Biochemist: The target is a DUF3127 domain-containing protein from Clostridium, with this sequence: MNEFEVLGIVTGVSKKSGRAYTMLHLTRDFTESNSQIRQGKECLTQFIDGPVPSGVYAGSTVQFEYTIGDNGYPKVCGVQAI

The starting antibody Fv, numbered sequentially along each chain, is: VH: QVQLVQSGAEVKKPGSSVKVSCKASGGSFSNSVYSWVRQAPGQGLEWMGWIFRLLRVTNYAQKFQGRVIITADESSNTAYMELNSLKSEDTAVYYCAKTVSDDDSEDADDDSVLTEIWGQGTMVTVSS VL: DIVLTQTPLSLPVSLGDQASISCRSSQSLLTDSGVNLLHWYLQKPGQSPKLLIYKASNRASGVPDRFSGSGSGTDFTLKISRVEAEDLGVYFCSQAYFINLITFGAGTKLELK

Computed backbone of the complex, before any changes:
Amino acid sequence: MNEFEVLGIVTGVSKKSGRAYTMLHLTRDFTESNSQIRQGKECLTQFIDGPVPSGVYAGSTVQFEYTIGDNGYPKVCGVQAI
Amino acid sequence: QVQLVQSGAEVKKPGSSVKVSCKASGGSFSNSVYSWVRQAPGQGLEWMGWIFRLLRVTNYAQKFQGRVIITADESSNTAYMELNSLKSEDTAVYYCAKTVSDDDSEDADDDSVLTEIWGQGTMVTVSS
Amino acid sequence: DIVLTQTPLSLPVSLGDQASISCRSSQSLLTDSGVNLLHWYLQKPGQSPKLLIYKASNRASGVPDRFSGSGSGTDFTLKISRVEAEDLGVYFCSQAYFINLITFGAGTKLELK
Repeated sequence: MNEFEVLGIVTGVSKKSGRAYTMLHLTRDFTESNSQIRQGKECLTQFIDGPVPSGVYAGSTVQFEYTIGDNGYPKVCGVQAI
Repeated sequence: QVQLVQSGAEVKKPGSSVKVSCKASGGSFSNSVYSWVRQAPGQGLEWMGWIFRLLRVTNYAQKFQGRVIITADESSNTAYMELNSLKSEDTAVYYCAKTVSDDDSEDADDDSVLTEIWGQGTMVTVSS
Repeated sequence: DIVLTQTPLSLPVSLGDQASISCRSSQSLLTDSGVNLLHWYLQKPGQSPKLLIYKASNRASGVPDRFSGSGSGTDFTLKISRVEAEDLGVYFCSQAYFINLITFGAGTKLELK
């Protein structure tokens, strides 16, 4: 359920903070739909702080961990290759 | 610029269900949290639950646990709230709200700034 | 459940007055990281609520500097230094300390005398 296939990886440096970042292009299964025919995988993007995580490459599978951030809402706090 | 547009008003019979949609226009939603809040006529605000879109993790107020289902659909940029087993006391305006901390930001771990956008509300009337 | 008690429930003012609204929590909203998870909203007549102040004292984007939030732990205050007509409406405090127990105060109606 919390597994994503990595299709693409973009790295850069934030113009705002000067910090390195990694953007992941991800896929996962579609949710079911009663009104649409869906084929393939749902695509999304996710930013993470810092360099490409260890063991993560195009074609690898990742899981995310979340925590409750300082504003009281969930945020990603970890990315692990599996 | 980013707007949340909710589905139209509904009139329902007791015991039925309602599913309210909340479509986002513009912006990215990968780190978004969608919340649902209702307001009975002349009353205050009552939180129902939220969904963390990335992981599809939901959190419901205990009062609504077992009756509410909150979902999100990435391909349509739409969140949904379904409330089952409707009663007359469920008559209210239902709001969605999107809460963002640097969503789609190169500084993804920065939650020092909070942006929150509300839909226009959907009136749901439950009457026999 | 965390109960938020707002006072007053109705606050009649003249334009240009200072206004002060209190929100008292039944439990501390101060996290181990030193953050107070208390927010303020304004709902103008016929409109959706809008976030005004987050984490006790931070103004949301586009909120005029005549609005300020203060307090910590259990006692919080929203102040308006000079009330304008566009400030009229109902003010709610909200807490997000527990992830499944978000609650709102009953509201304070800011209205003309």

Structural biologist: All the structures and outcomes here are computed predictions, with no experimental test behind them.

Biochemist: The first candidate combines heavy-chain N31Y and F52Q with light-chain V35Y and I102V. How does it fare?

Structural biologist: It is predicted to destabilize the complex severely. In CDR-H2, heavy-chain Phe52 lies against target Tyr66, Pro74, Lys75 and Val76, whereas glutamine keeps only Pro74. Heavy-chain Tyr31 forfeits a hydrogen bond to target Gln46, although light-chain Tyr35 gains one to target Asp70. Losing the aromatic cover may matter, but the mutations aren't separated.

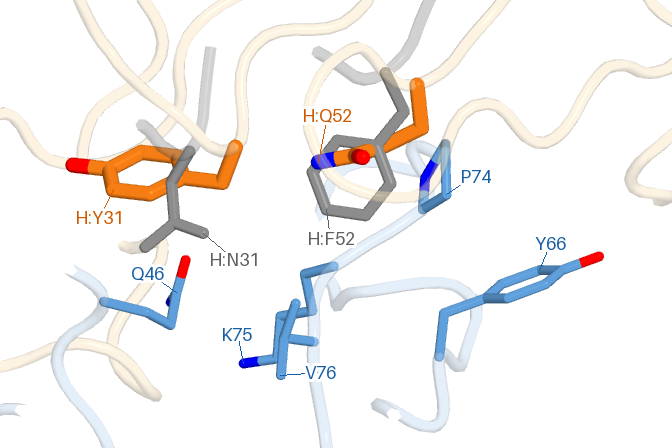
Heavy-chain F52Q and N31Y are shown with old side chains in gray, new ones in orange, and target Gln46, Tyr66, Pro74, Lys75 and Val76 in blue. Only one of the repeated predictions is pictured each time, with dashes for its possible hydrogen bonds; the text follows the consensus of the predictions, so the two can differ.

Biochemist: What about heavy-chain W50Y, L54E, D104E and L114A?

Structural biologist: Strong destabilization is predicted, with no reliable binding geometry to inspect. In the incumbent, heavy-chain Trp50 meets target Pro74, and heavy-chain Leu54 sits against target Phe4, Gln46 and Phe64. Putting a charge beside those rings could be costly, though that is only an inference.

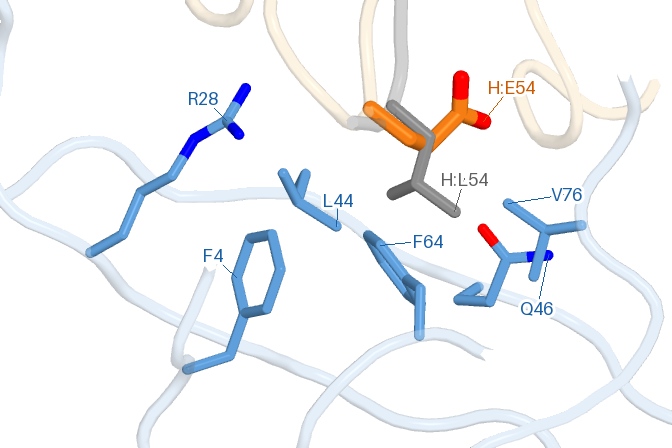
Heavy-chain L54E is shown with target Phe4, Arg28, Gln46 and Phe64.

Biochemist: And heavy-chain W50S, L54G and D109I with light-chain L37G?

Structural biologist: These too are predicted to destabilize the complex greatly, and the placement is again uncertain. They strip bulk from heavy-chain positions 50 and 54 and remove the light-chain leucine that touches target Asn71 and Gly72. Several nonpolar contacts probably disappear together.

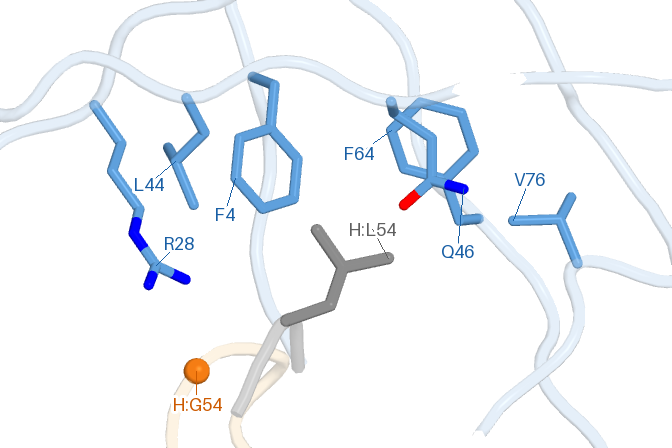
Heavy-chain L54G is shown with target Phe4, Leu44, Phe64 and Val76.

Biochemist: What does heavy-chain S105L do alone?

Structural biologist: Predicted stability hardly changes. This CDR-H3 serine only grazes target Phe47, and leucine finds no lasting partner, so the extra hydrophobic surface seems to go unused.

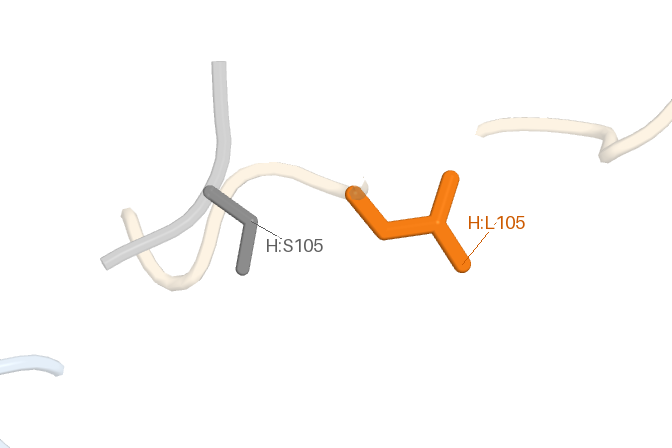
Heavy-chain S105L is shown with the old binder laid onto the new pose and no target residue near enough to draw.

Biochemist: How about heavy-chain S101N, in the same loop?

Structural biologist: The complex is predicted to be about as stable as before. Asparagine preserves the serine's hydrogen bond to target Asn71 and also touches target Lys75, while heavy-chain Asp107 loses its bonds to target Ser14 and Ser17. Either small polar residue appears to serve.

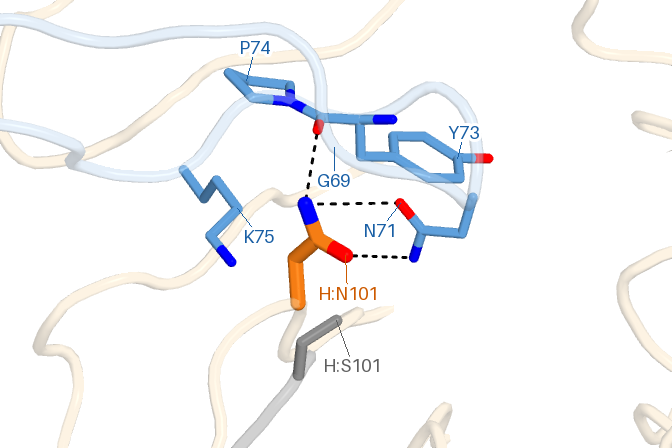
Heavy-chain S101N is shown with target Asn71, Tyr73 and Lys75.

Biochemist: Next come heavy-chain F52Y, R56Y and D111E with light-chain H39N.

Structural biologist: Together they are predicted to be roughly neutral. Heavy-chain Tyr52 retains most of the phenylalanine's contacts and hydrogen-bonds to the backbone of target Val76. Heavy-chain Tyr56 gives up a salt bridge to target Glu42, but heavy-chain Arg53 forms one instead. Heavy-chain Glu111 still pairs with target Lys75. Conserving the ring and the charge pairs may explain the tolerance.

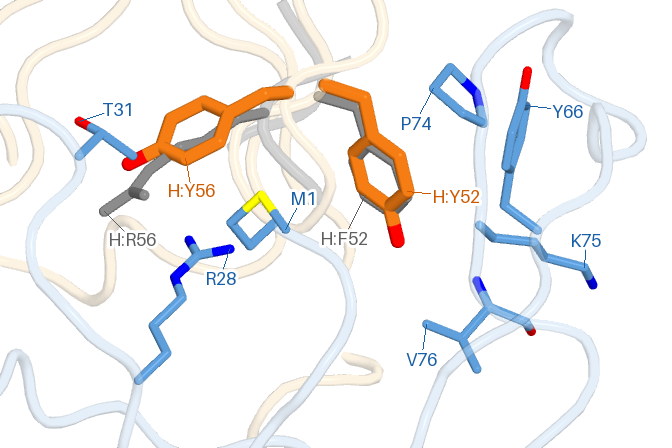
Heavy-chain F52Y and R56Y are shown with target Arg28, Thr31, Tyr66, Pro74 and Val76.

Biochemist: What happens with heavy-chain R53P, L54F, A108G and T115L?

Structural biologist: The set is predicted to destabilize the complex. Heavy-chain Phe54 reaches more of the target than leucine does, but heavy-chain Gly108 loses the alanine's contact with target Phe47, and heavy-chain Phe52 parts from target Tyr66. Proline might also constrain CDR-H2 unfavorably. No single mutation can be blamed.

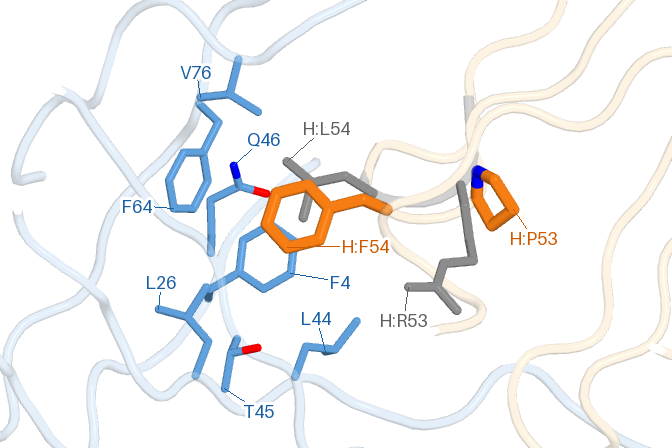
Heavy-chain L54F and R53P are shown with target Phe4, Leu26, Leu44, Phe64 and Val76.

Biochemist: And heavy-chain S30I, in CDR-H1?

Structural biologist: No appreciable change in stability is predicted. Serine hydrogen-bonds to the backbone of target Thr45, while isoleucine rests against target Gln46, Phe47 and Val76. It looks like an even exchange of polar contact for nonpolar contact.

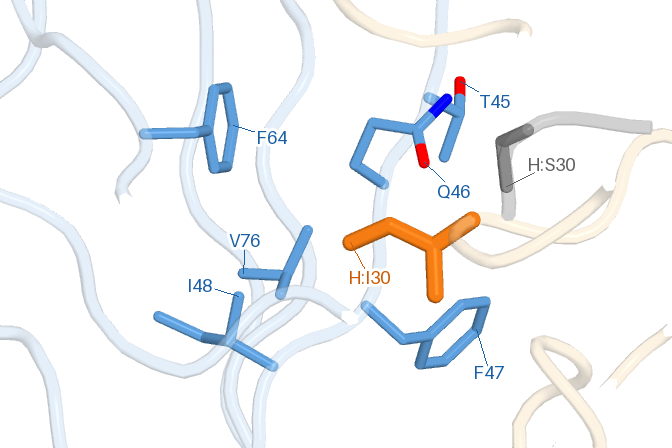
Heavy-chain S30I is shown with target Thr45, Gln46, Phe47 and Val76.

Biochemist: What about heavy-chain L54F by itself?

Structural biologist: It is predicted to stabilize the complex, and this candidate becomes the incumbent. Phenylalanine keeps the leucine's contacts with target Phe4, Gln46 and Phe64, along with the backbone hydrogen bond to target Arg28, and extends to target Leu26, Leu44 and Val76. The larger ring probably fills this hydrophobic patch on the target's strands more completely. That suggests its earlier companions caused the setback in that combination.

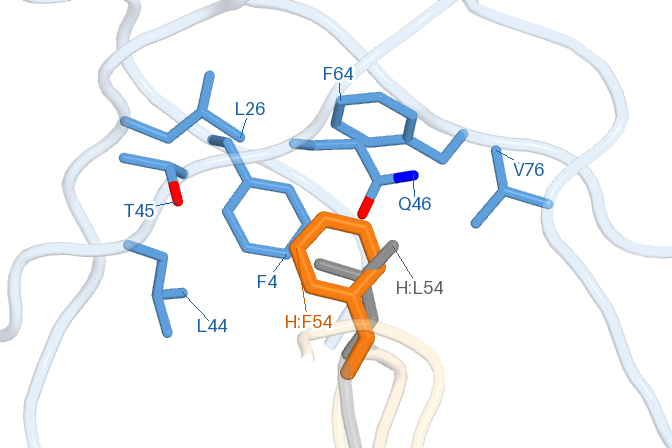
Heavy-chain L54F is shown with target Phe4, Leu26, Leu44, Gln46, Phe64 and Val76.

Biochemist: With Phe54 carried forward, what does the neighboring heavy-chain L55T do?

Structural biologist: That mutation alone is predicted to destabilize the complex sharply. Leucine nestles against target Phe4, Phe64 and Tyr66, whereas threonine only brushes Tyr66. A shorter, more polar side chain apparently cannot cover this aromatic cluster.

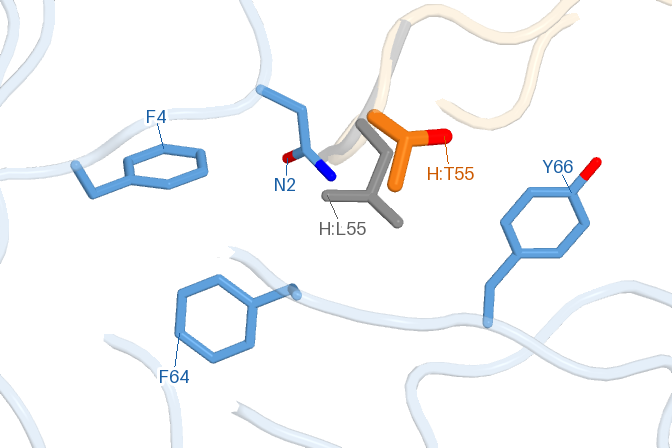
Heavy-chain L55T is shown with target Asn2, Phe4, Phe64 and Tyr66.

Biochemist: And light-chain L101F, in CDR-L3?

Structural biologist: Predicted stability stays about level, so the incumbent stands. Neither side chain makes a persistent contact with the target, which fits the lack of effect.

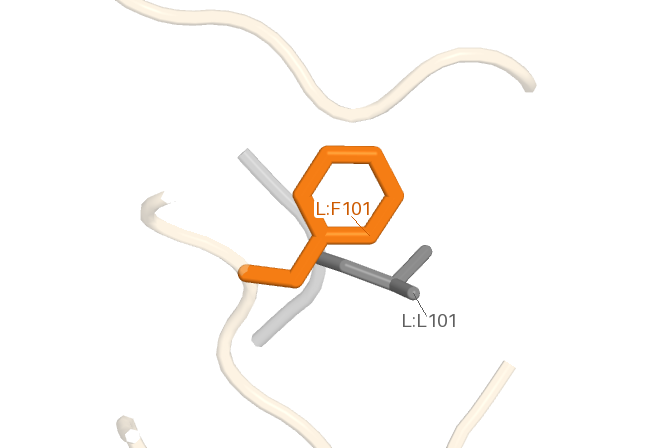
Light-chain L101F is shown with no target residue near enough to draw.

Biochemist: How do heavy-chain S30G, F54Y, T99S and D107H fare together?

Structural biologist: They are predicted to destabilize the complex greatly, leaving no trustworthy pose. Heavy-chain Tyr54 would bring a hydroxyl into the hydrophobic patch, and heavy-chain His107 replaces an aspartate that hydrogen-bonds to target Ser14 and Ser17. Either could hurt, but the cause is unresolved.

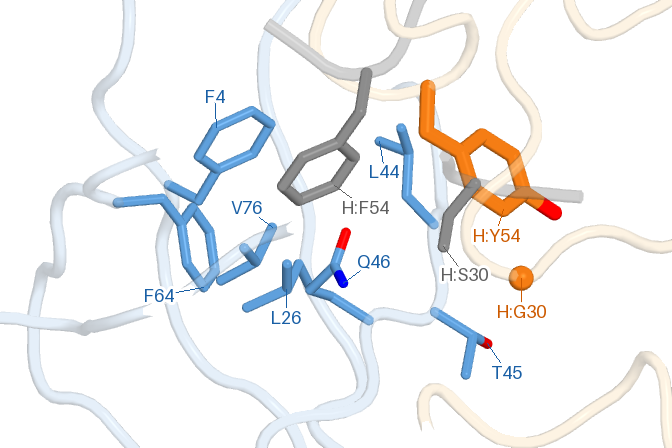
Heavy-chain F54Y and S30G are shown with target Phe4, Leu26, Leu44, Thr45 and Phe64.

Biochemist: What about heavy-chain F52K, L55V, A108I and D109Q?

Structural biologist: Here the prediction is a large destabilization of the complex. Heavy-chain Lys52 bonds to the backbone of target Pro74 but abandons target Tyr66 and Val76. Heavy-chain Val55 loses target Phe4 and Phe64, much as threonine does, hinting that reach matters as well as hydrophobicity. Heavy-chain Ile108 adds contact with target Ile48, while heavy-chain Gln109 drops a salt bridge to target Arg19.

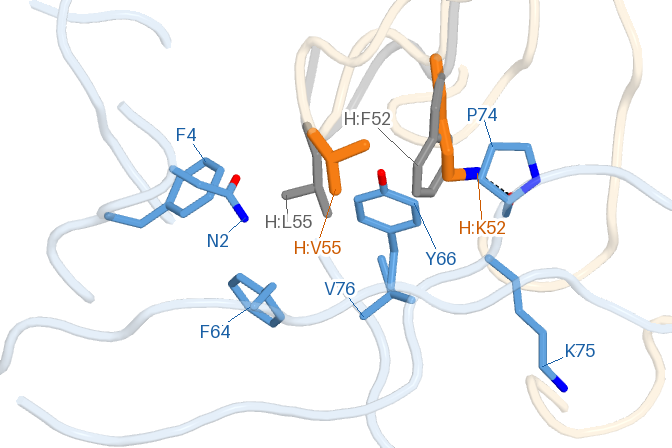
Heavy-chain F52K and L55V are shown with target Phe4, Phe64, Tyr66, Pro74 and Val76.

Biochemist: Now take heavy-chain T99S with light-chain A96N, Y97T and L101F.

Structural biologist: This combination is predicted to stabilize the complex, and all its mutations pass into the new incumbent. In CDR-L3, light-chain Ala96 only skims target Gly72, whereas asparagine settles against it and hydrogen-bonds to the backbone of target Asn71. Heavy-chain Ser99 keeps the contact with target Tyr73, and the other mutated residues have no steady target partner. An amide suits exposed backbone, so the asparagine is a plausible contributor, but no candidate isolates it.

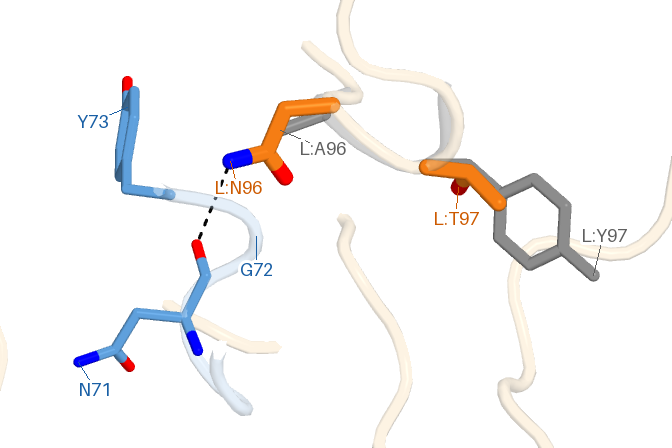
Light-chain A96N and Y97T are shown with target Asn71, Gly72 and Tyr73.

Biochemist: What does heavy-chain S105L do in this background?

Structural biologist: It is predicted to leave stability essentially unchanged. Serine now touches target Phe47, as does leucine, but with leucine heavy-chain Ala108 loses its own contact with that ring. The added bulk seems to bring no net benefit.

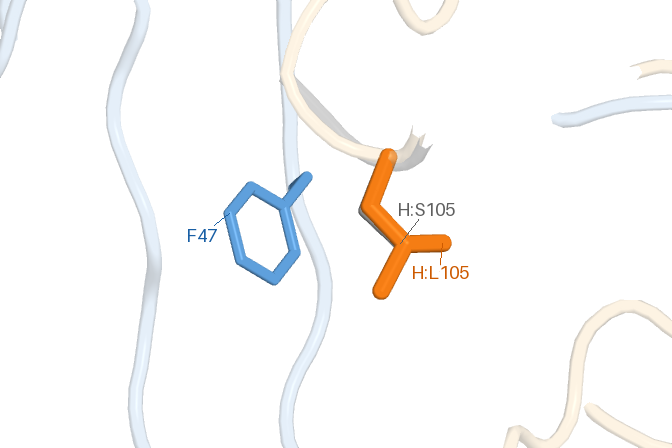
Heavy-chain S105L is shown with target Phe47.

Biochemist: And heavy-chain S30Y, D110Y and L114F with light-chain L37Q?

Structural biologist: The complex is predicted to be destabilized. Light-chain Gln37 gains hydrogen bonds to the backbone of target Asp70 and Gly72, but heavy-chain Tyr30 trades its bond to target Gln46 for contact with target Phe47. Elsewhere, heavy-chain Glu106 loses contacts with target Ser14, Lys15 and Tyr21. Those losses may outweigh the new bonds.

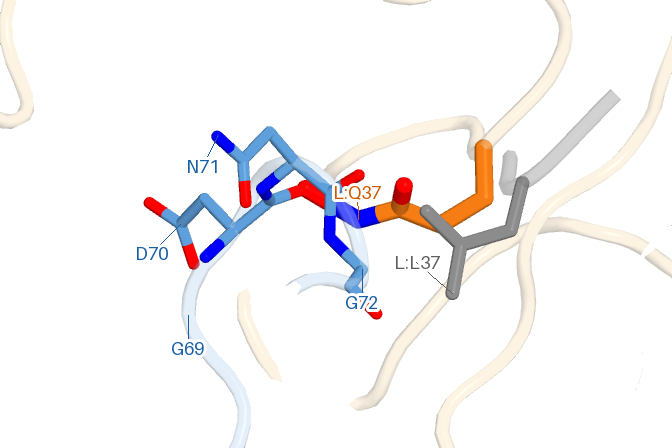
Light-chain L37Q is shown with target Gly69, Asp70, Asn71 and Gly72.

Biochemist: What about heavy-chain R56L, S99D and D111L with light-chain S33T?

Structural biologist: Destabilization is predicted for this set. Heavy-chain Leu56 cannot form the salt bridge to target Glu42. Heavy-chain Leu111 loses the one to target Lys75, plus hydrogen bonds to target Asp70 and Asn71. Heavy-chain Asp99 swaps contact with target Tyr73 for a bond to Asn71. The missing charge pairs are a reasonable but unproven explanation.

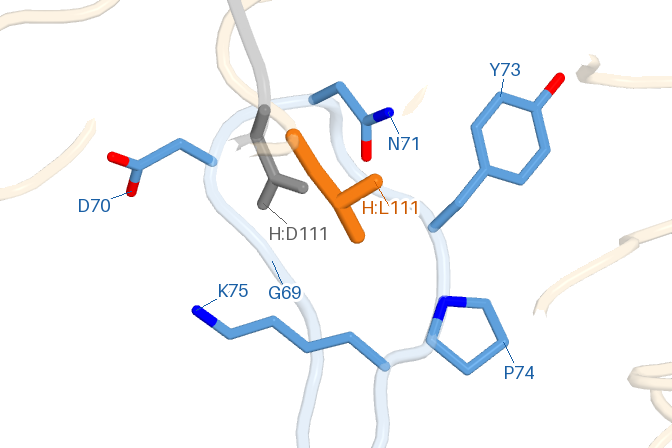
Heavy-chain D111L is shown with target Gly69, Asp70, Asn71 and Lys75.

Biochemist: Which design is best overall?

Structural biologist: The one carrying heavy-chain L54F and T99S with light-chain A96N, Y97T and L101F. It is predicted to form a much more stable complex than the starting antibody, with a confidently modelled interface. Its sequence is: VH: QVQLVQSGAEVKKPGSSVKVSCKASGGSFSNSVYSWVRQAPGQGLEWMGWIFRFLRVTNYAQKFQGRVIITADESSNTAYMELNSLKSEDTAVYYCAKSVSDDDSEDADDDSVLTEIWGQGTMVTVSS VL: DIVLTQTPLSLPVSLGDQASISCRSSQSLLTDSGVNLLHWYLQKPGQSPKLLIYKASNRASGVPDRFSGSGSGTDFTLKISRVEAEDLGVYFCSQNTFINFITFGAGTKLELK

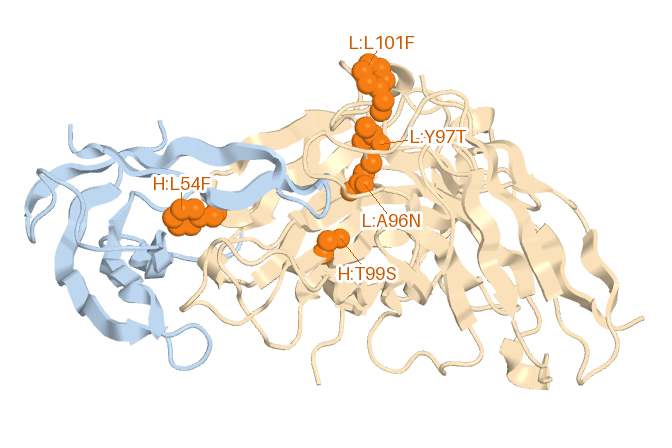
The whole final complex is shown with the target in pale blue, the binder in pale orange and the side chains that differ from the start as orange spheres.

Biochemist: So what does this target want from a binder?

Structural biologist: The predictions favor a hydrophobic CDR-H2 against the target's strands. The clearest evidence supports phenylalanine at heavy-chain 54, amid target Phe4, Leu26, Leu44, Phe64 and Val76, and leucine at heavy-chain 55, against target Phe4, Phe64 and Tyr66. Less directly, they favor keeping aromatic residues at heavy-chain 50 and 52, beside target Pro74.

Around the target's Asp70 and Asn71 loop, they favor polar partners: serine or asparagine at heavy-chain 101, an acid at heavy-chain 111 to pair with target Lys75, and possibly asparagine at light-chain 96. The best design also keeps heavy-chain Glu106 and Asp107 bonded around target Ser14 to Tyr21, and heavy-chain Arg56 paired with target Glu42.

They argue against shortening heavy-chain Leu55. Glutamate, glycine or tyrosine at heavy-chain 54 and glutamine or lysine at heavy-chain 52 also look risky, though each appears only alongside other mutations. Extra hydrophobic bulk alone at heavy-chain 30 or 105, or light-chain 101, brings no predicted gain.